# A minibinder for a tyrosine-bearing strand of a ubiquitin-like domain

A tyrosine stood out from a β-strand in the middle of the binding site, with a phenylalanine on the neighboring strand. The target was a ubiquitin-like domain-containing protein from Caenorhabditis japonica, and its partner was a 74-residue minibinder. All structures and binding effects described here were computed, not measured.

Target sequence: HMSNEVFFEVRRQKSHYYLDAEEHQTVMDLKRMLAGITKVHSADTMELWKLDEEGGKTQLLHDNAQLSECGYSAQNAKVSFGNFI

Starting binder: EDSSYYYYIINDYPDGSFTITVGKSGEEPLEVEDDPEKVLKELGFSKSDFSDENKIDPEKLREAMKKLIEYLKN

The two are predicted to dock like this:
């Protein structure tokens, strides 16, 4: 059946993380997923940024925003970010 | 598990080599330690299937990740 999942590429240094999340999930949900993968970062202190095609930060993604509100759809969606504390 | 998800991580190095790690939340991740390009080819995939945003098909990638996990557990 058709999915409301959005496929993400999240960048940090030389690493590229690829995972699905659902359009209705929040940015905090995505941070928690990434923290679970890296095991050394806290979702509470993580910053996720939307990137342009050159890797420049364009938009800080706010914890309570739904992923759909950040401009992502179920297909060909890509999030790239640059920064953890 | 009710919030499980699959993921993979690609690290690219300047010499053109790469590593790929696959996982399911709540489990130990599995790294492809020997020639990851060859392993992907045996399963019918290539690095570009996993990293080329213009060709990514999430349903295909979910199946690919499951096959890769099963391959690595053997």
């Amino acid at each position: 059946h058709m999915s409301n999942e959005v496929f993400f590429e999240v960048r940090r240094q030389k690493s590229h993380y690829y995972l699905d999340a659902e359009e209705h999930q929040t940015v905090m949900d995505l941070k928690r997923m990434l923290a679970g993968i890296t095991k050394v970062h806290s979702a509470d202190t993580m910053e996720l940024w939307k990137l342009d095609e050159e890797g420049g930060k364009t938009q800080l993604l706010h914890d309570n925003a739904q992923l759909s509100e950040c401009g992502y759809s179920a297909q060909n969606a890509k999030v790239s970010f640059g920064n953890f504390i | 598990e009710d919030s499980s998800y699959y993921y993979y991580i690609i690290n690219d190095y300047p010499d053109g080599s790469f590593t790929i790690t696959v996982g399911k939340s709540g489990e130990e991740p599995l790294e492809v330690e020997d020639d990851p390009e060859k392993v992907l080819k045996e399963l019918g995939f290539s690095k570009s299937d996993f990293s080329d945003e213009n060709k990514i098909d999430p349903e295909k990638l979910r199946e690919a990740m499951k096959k890769l996990i099963e391959y690595l557990k053997n």

That tyrosine was the target's Tyr18, and the phenylalanine its Phe7. The binder's first strand paired with the target's backbone at His16 and Tyr18, while its third helix covered the target's Phe7 and formed salt bridges to Glu5 and Asp20.

## The third helix

For the P58Y variant, the interface with the target was predicted to bind worse. The binder's Pro58 had rested against the target's Phe7, and tyrosine kept that contact while also reaching Ala77. The extra reach did not explain the loss, though a compact proline may suit the start of this helix better.

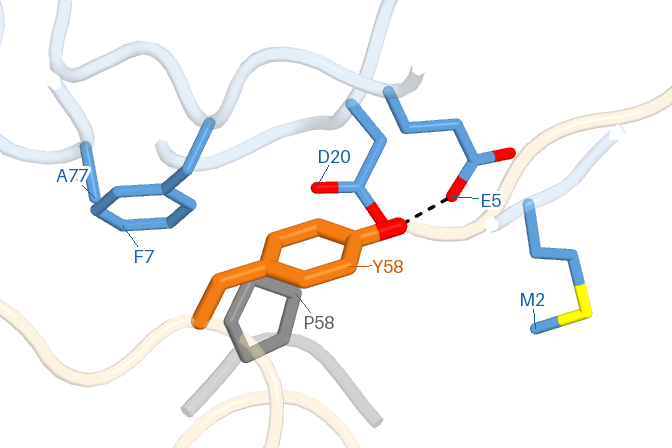
P58Y near the target's Phe7 and Ala77, with the old side chain gray, the new one orange and target residues blue. Only one of the repeated predictions is pictured each time, with dashes for its possible hydrogen bonds; some don't hold up in repeat predictions, and the text doesn't count them.

Binding-wise, the R62K variant was impaired in the prediction. Like the binder's Arg62, lysine formed salt bridges with the target's Glu5 and Asp20. Charge alone was apparently not enough, perhaps because arginine's broad guanidinium group offers more hydrogen bonds to carboxylates.

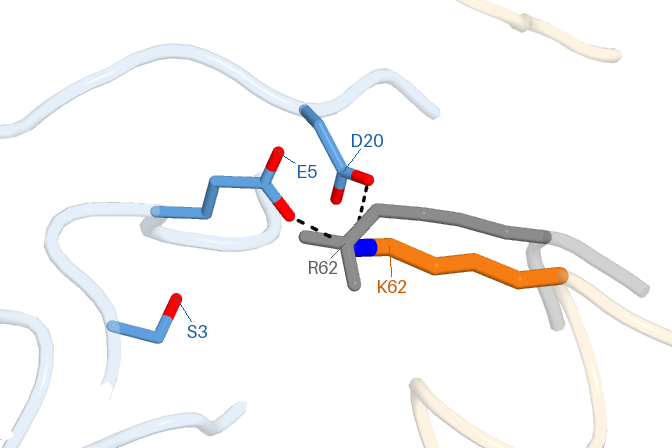
R62K with the target's Glu5 and Asp20.

## Around the target's Phe7 and Tyr18

With Y8L, the binder was expected to bind more strongly than the starting design. Its Tyr8 had touched the target's Phe7 and Tyr18; leucine gave up Phe7 but kept both the packing and the backbone hydrogen bond with Tyr18. The binder's Phe50 also settled against Tyr18, suggesting that a smaller hydrophobic side chain let the surroundings fit more closely. Y8L was carried forward.

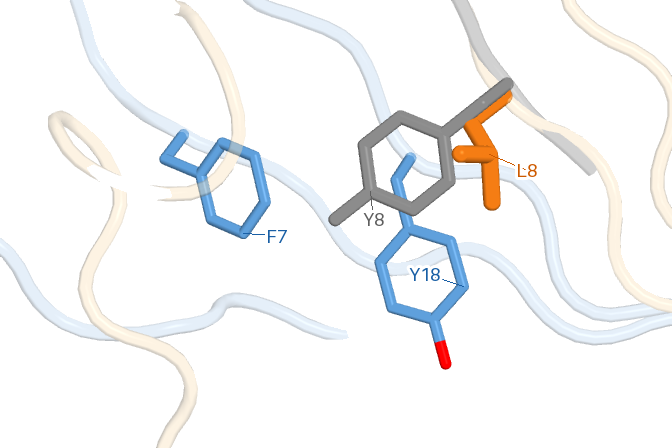
Y8L beside the target's Phe7 and Tyr18.

The binder bearing Y6L was predicted to perform about like the best design so far. Either side chain only grazed the target's Tyr18, Leu19 and Asp20, so the ring probably contributed little. Some packing was lost farther along the binder's strand without evident cost, and Tyr6 stayed.

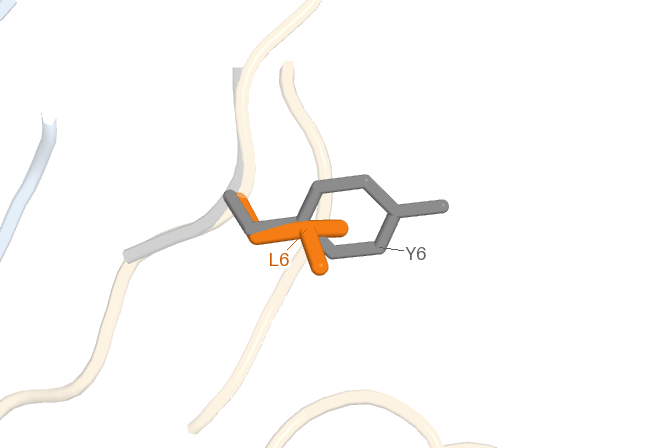
Y6L, with no target residue close enough to be drawn.

Between the best design so far and the L61M variant, the better predicted binder was the variant. Leucine and methionine both lay against the target's Phe7 and Tyr18, but flexible, sulfur-bearing methionine may have fitted the rings better. Nearby contacts shifted too: the binder's Ile56 traded the target's Phe7 for Val79, and its Phe50 traded packing against Tyr18 for a hydrogen bond through its backbone. L61M was kept.

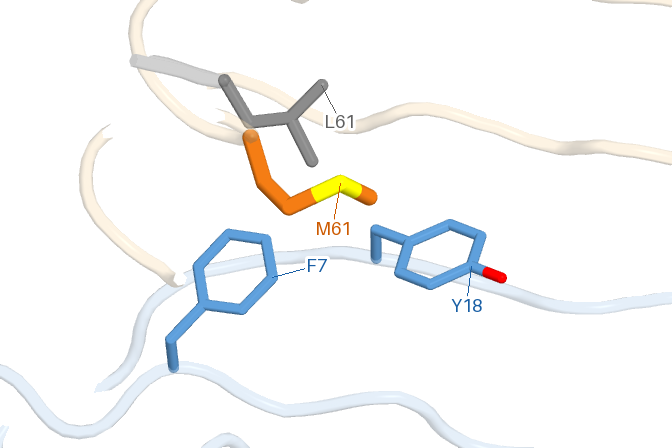
L61M with the target's Phe7 and Tyr18.

## The target's His16 and the binder's loop

The model estimated that I10L, S51L and E53Y together boosted binding. Binder residue 10 kept its backbone bond to the target's His16 while its side chain moved from Tyr18 to His16. Leu51 also met that histidine, where serine had made no lasting contact.

The binder's Glu53 had formed a salt bridge with the target's Arg11 and touched Phe81, but sat close to the like-charged Glu9. Tyrosine removed that pairing of negative charges, hydrogen-bonded to Arg11 and lay against the target's Arg11, Glu53, Glu54 and Phe81. All three mutations were carried forward, although none could be credited individually.

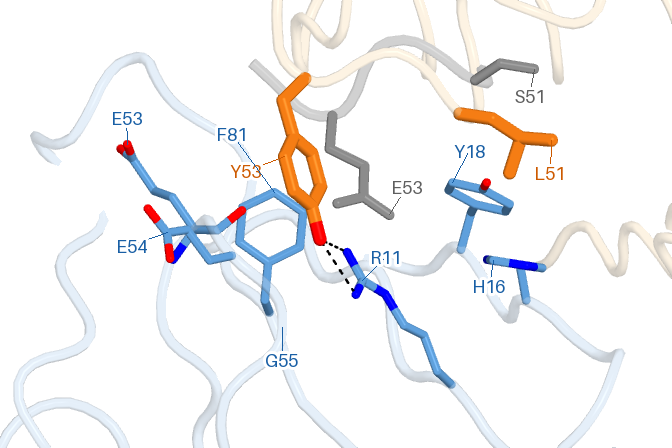
E53Y and S51L with the target's Arg11, His16, Glu53, Glu54 and Phe81.

For the D57N variant, predicted binding was essentially no different. Aspartate and asparagine in this binder loop both merely brushed the target's Ala77 and Val79, so the charge seemed to matter little. Asp57 remained.

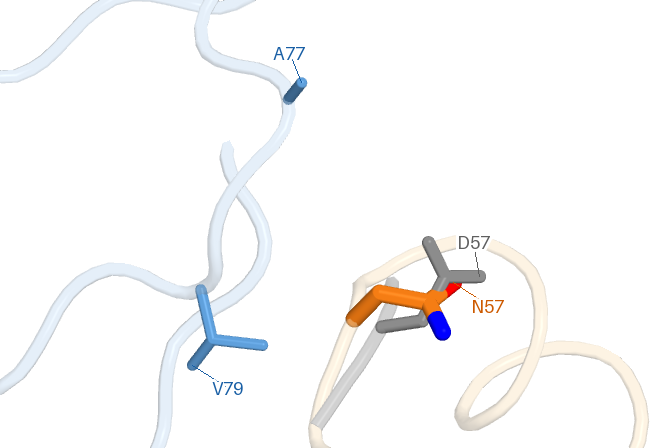
D57N near the target's Ala77 and Val79.

## The paired strand and its neighbors

The variant combining Y5D, Y7R and L10V was impaired in computed binding. The binder's Tyr5 had hydrogen-bonded to the backbone of the target's Met33 and covered Met33 and Ile37, whereas aspartate made no steady contact. Arg7 kept tyrosine's contact with Ile37 and added Leu19 and Met33, bringing a charge to a hydrophobic patch. Val10 kept the backbone pairing but leaned on the target's Tyr18 instead of His16. Losing Tyr5 was a plausible cause, though not an isolated one.

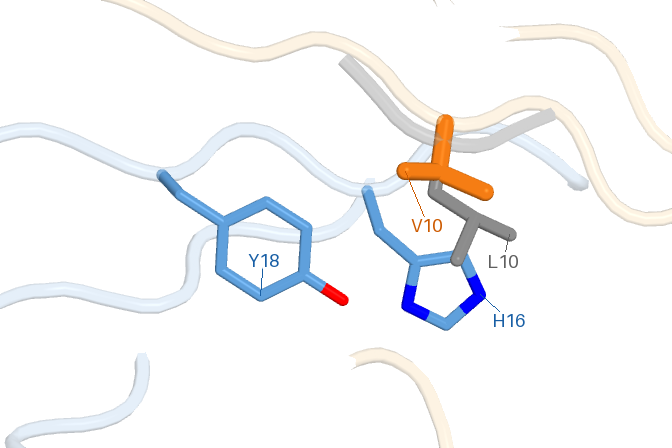
L10V with the target's His16 and Tyr18.

The binder bearing L8H, D12A and R62L was predicted to underperform the best design so far by a wide margin. Its Leu8 and Asp12 had paired with the target's backbone at Tyr18 and Lys14, and its Arg62 had touched Phe7 and formed a salt bridge with Asp20. The variant could not be placed on the target with confidence, so there were no new contacts to interpret.

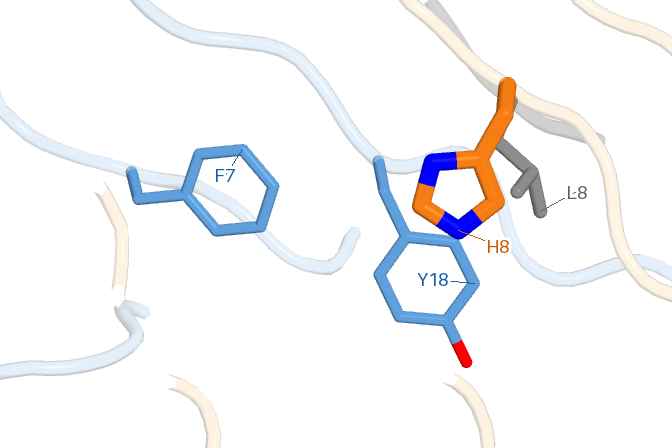
L8H with the target's Phe7 and Tyr18.

With F50L, the binder was expected to bind more weakly than the best design so far. The backbone of binder residue 50 still hydrogen-bonded to the target's Tyr18, but leucine lost the packing that phenylalanine had provided. The binder's Met61 regained contact with Tyr18, apparently without making up for the missing ring.

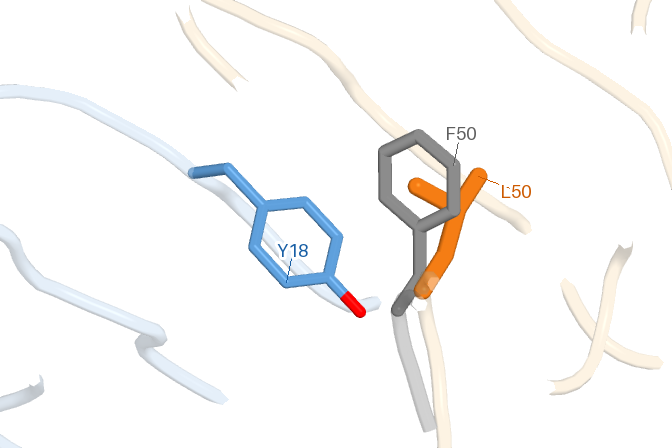
F50L beside the target's Tyr18.

R62K was then tried in this newer background, and the better predicted binder of the pair was the best design so far. The binder's Arg62 had contacted the target's Phe7 and formed a salt bridge with Asp20. Lysine did both and added a bridge to Glu5, so the contacts did not explain the loss, which again hinted at a preference for arginine's shape.

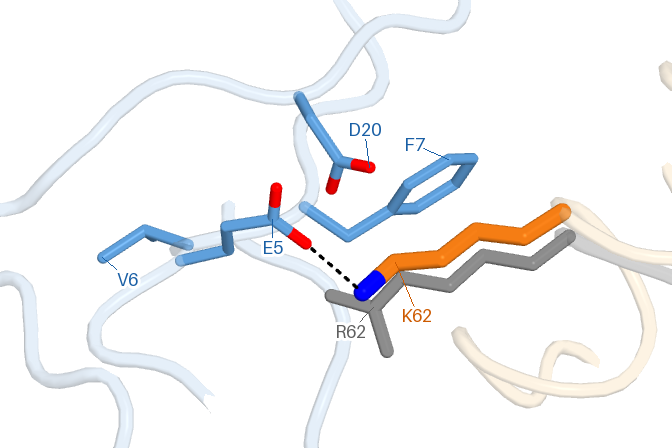
R62K with the target's Glu5, Phe7 and Asp20.

The model estimated that L10S, D12V and Y13H together diminished binding. The binder's Ser10 kept the backbone bond to the target's His16 but lacked leucine's packing against it. Val12 lost aspartate's backbone bond to Lys14, and His13 lost tyrosine's contact with that lysine. The binder's Phe50 and Leu51 also came away from Tyr18 and His16, suggesting a general loosening at this end of the strand.

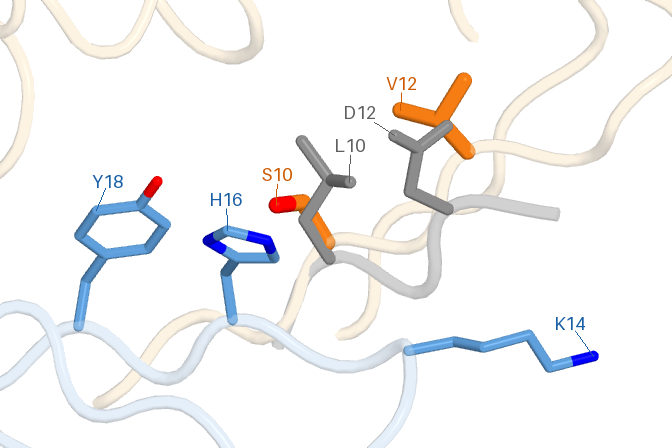
L10S and D12V with the target's Lys14, His16 and Tyr18.

For the variant with L8H alone, the interface was predicted to bind far worse. Histidine preserved leucine's backbone bond and packing with the target's Tyr18. However, the binder's Phe50 and Leu51 lost their packing against Tyr18 and His16, and its Tyr53 lost the hydrogen bond to Arg11. A polar ring probably sat poorly in this hydrophobic cluster. L8H could therefore have accounted for much of the earlier loss in the triple variant that contained it.

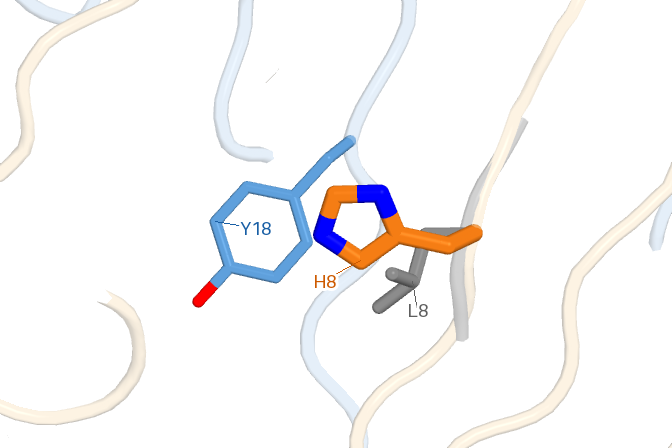
L8H beside the target's Tyr18.

## The rim of the interface

The variant with Y7E, Y13L and R62W was severely impaired in the prediction. The binder's Glu7 still touched the target's Ile37, but placed a carboxylate against a hydrophobic side chain. Leu13 lost tyrosine's contact with Lys14, and Trp62 only skimmed Glu5 and Asp20, giving up arginine's salt bridge and its contact with Phe7. The binder's Tyr5 also lost its hydrogen bond to the target's Met33. The blame could not be assigned to any one mutation.

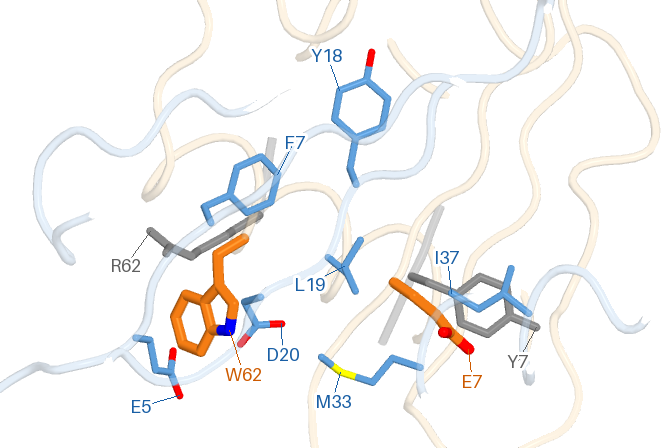
R62W and Y7E with the target's Glu5, Phe7, Asp20, Met33 and Ile37.

With N11D, E42K and Y53D, the binder was expected to bind about as strongly as the best design so far. Its Asp11 retained asparagine's contacts with the target's Lys14 and Ser15, while residue 42 had no steady target contact in either form. Asp53 exchanged tyrosine's hydrogen bond and broader packing for a salt bridge to Arg11, still touching Phe81 but lying near Glu9. Tyrosine thus seemed replaceable, unless the other mutations masked a cost. None was carried forward.

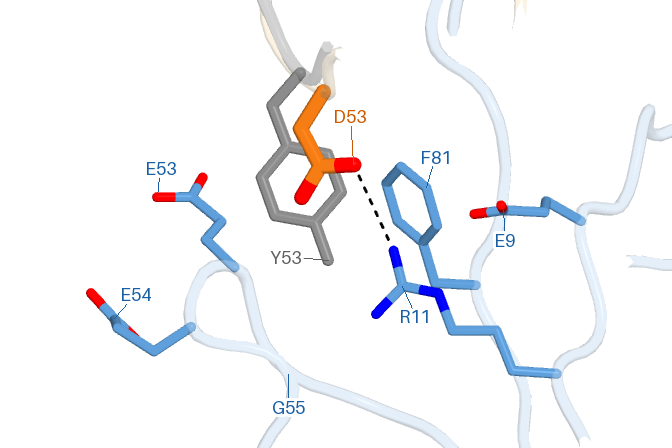
Y53D with the target's Glu9, Arg11 and Phe81.

## The second helix

The binder bearing F50A was predicted to underperform the best design so far. Alanine kept both the backbone hydrogen bond and some packing with the target's Tyr18, while the binder's Pro58 lost contact with Val79. Since leucine had also fallen short here, the size or aromatic face of phenylalanine probably mattered more than simply touching the tyrosine.

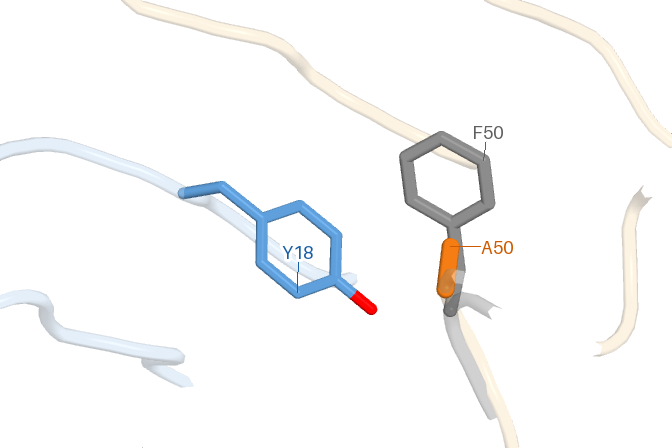
F50A beside the target's Tyr18.

## What the target favored

The best design overall carried Y8L, I10L, S51L, E53Y and L61M. It was predicted to bind far better than the starting design, with a confidently modelled interface.

Final binder: EDSSYYYLILNDYPDGSFTITVGKSGEEPLEVEDDPEKVLKELGFSKSDFLDYNKIDPEKMREAMKKLIEYLKN

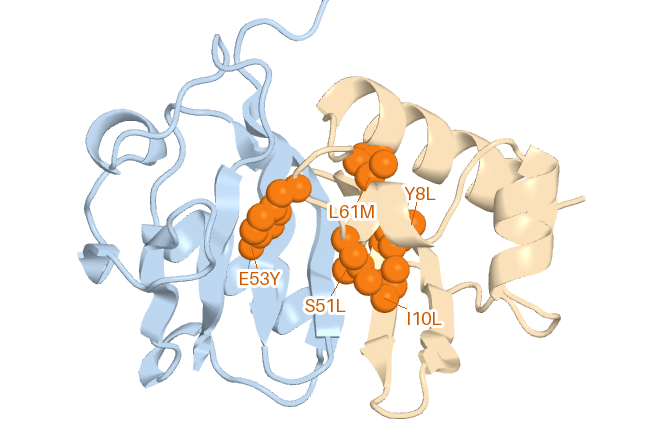
The final complex, with the target pale blue, the binder pale orange and side chains that differ from the start shown as orange spheres.

The predictions favored a binder strand paired with the target's backbone at Lys14, His16 and Tyr18, surrounded by well-fitted hydrophobic side chains. The target's Tyr18 was best served by leucine at binder position 8 and phenylalanine at 50, and its Phe7 by proline at 58 and methionine at 61. Arginine was preferred at 62, beside the target's Asp20.

Other preferences rested on combined mutations and were less certain: leucines at binder positions 10 and 51 against the target's His16, tyrosines at 5 and 7 over its Met33 and Ile37 patch, and tyrosine at 13 against its Lys14. Binder position 53 appeared to accept either tyrosine or aspartate as a partner for the target's Arg11, and positions 6 and 57 tolerated the changes tried.

Among the single mutations, the predictions argued most strongly against histidine at binder position 8. They also disfavored smaller side chains at 50, tyrosine at 58 and lysine at 62, even where the familiar contacts survived.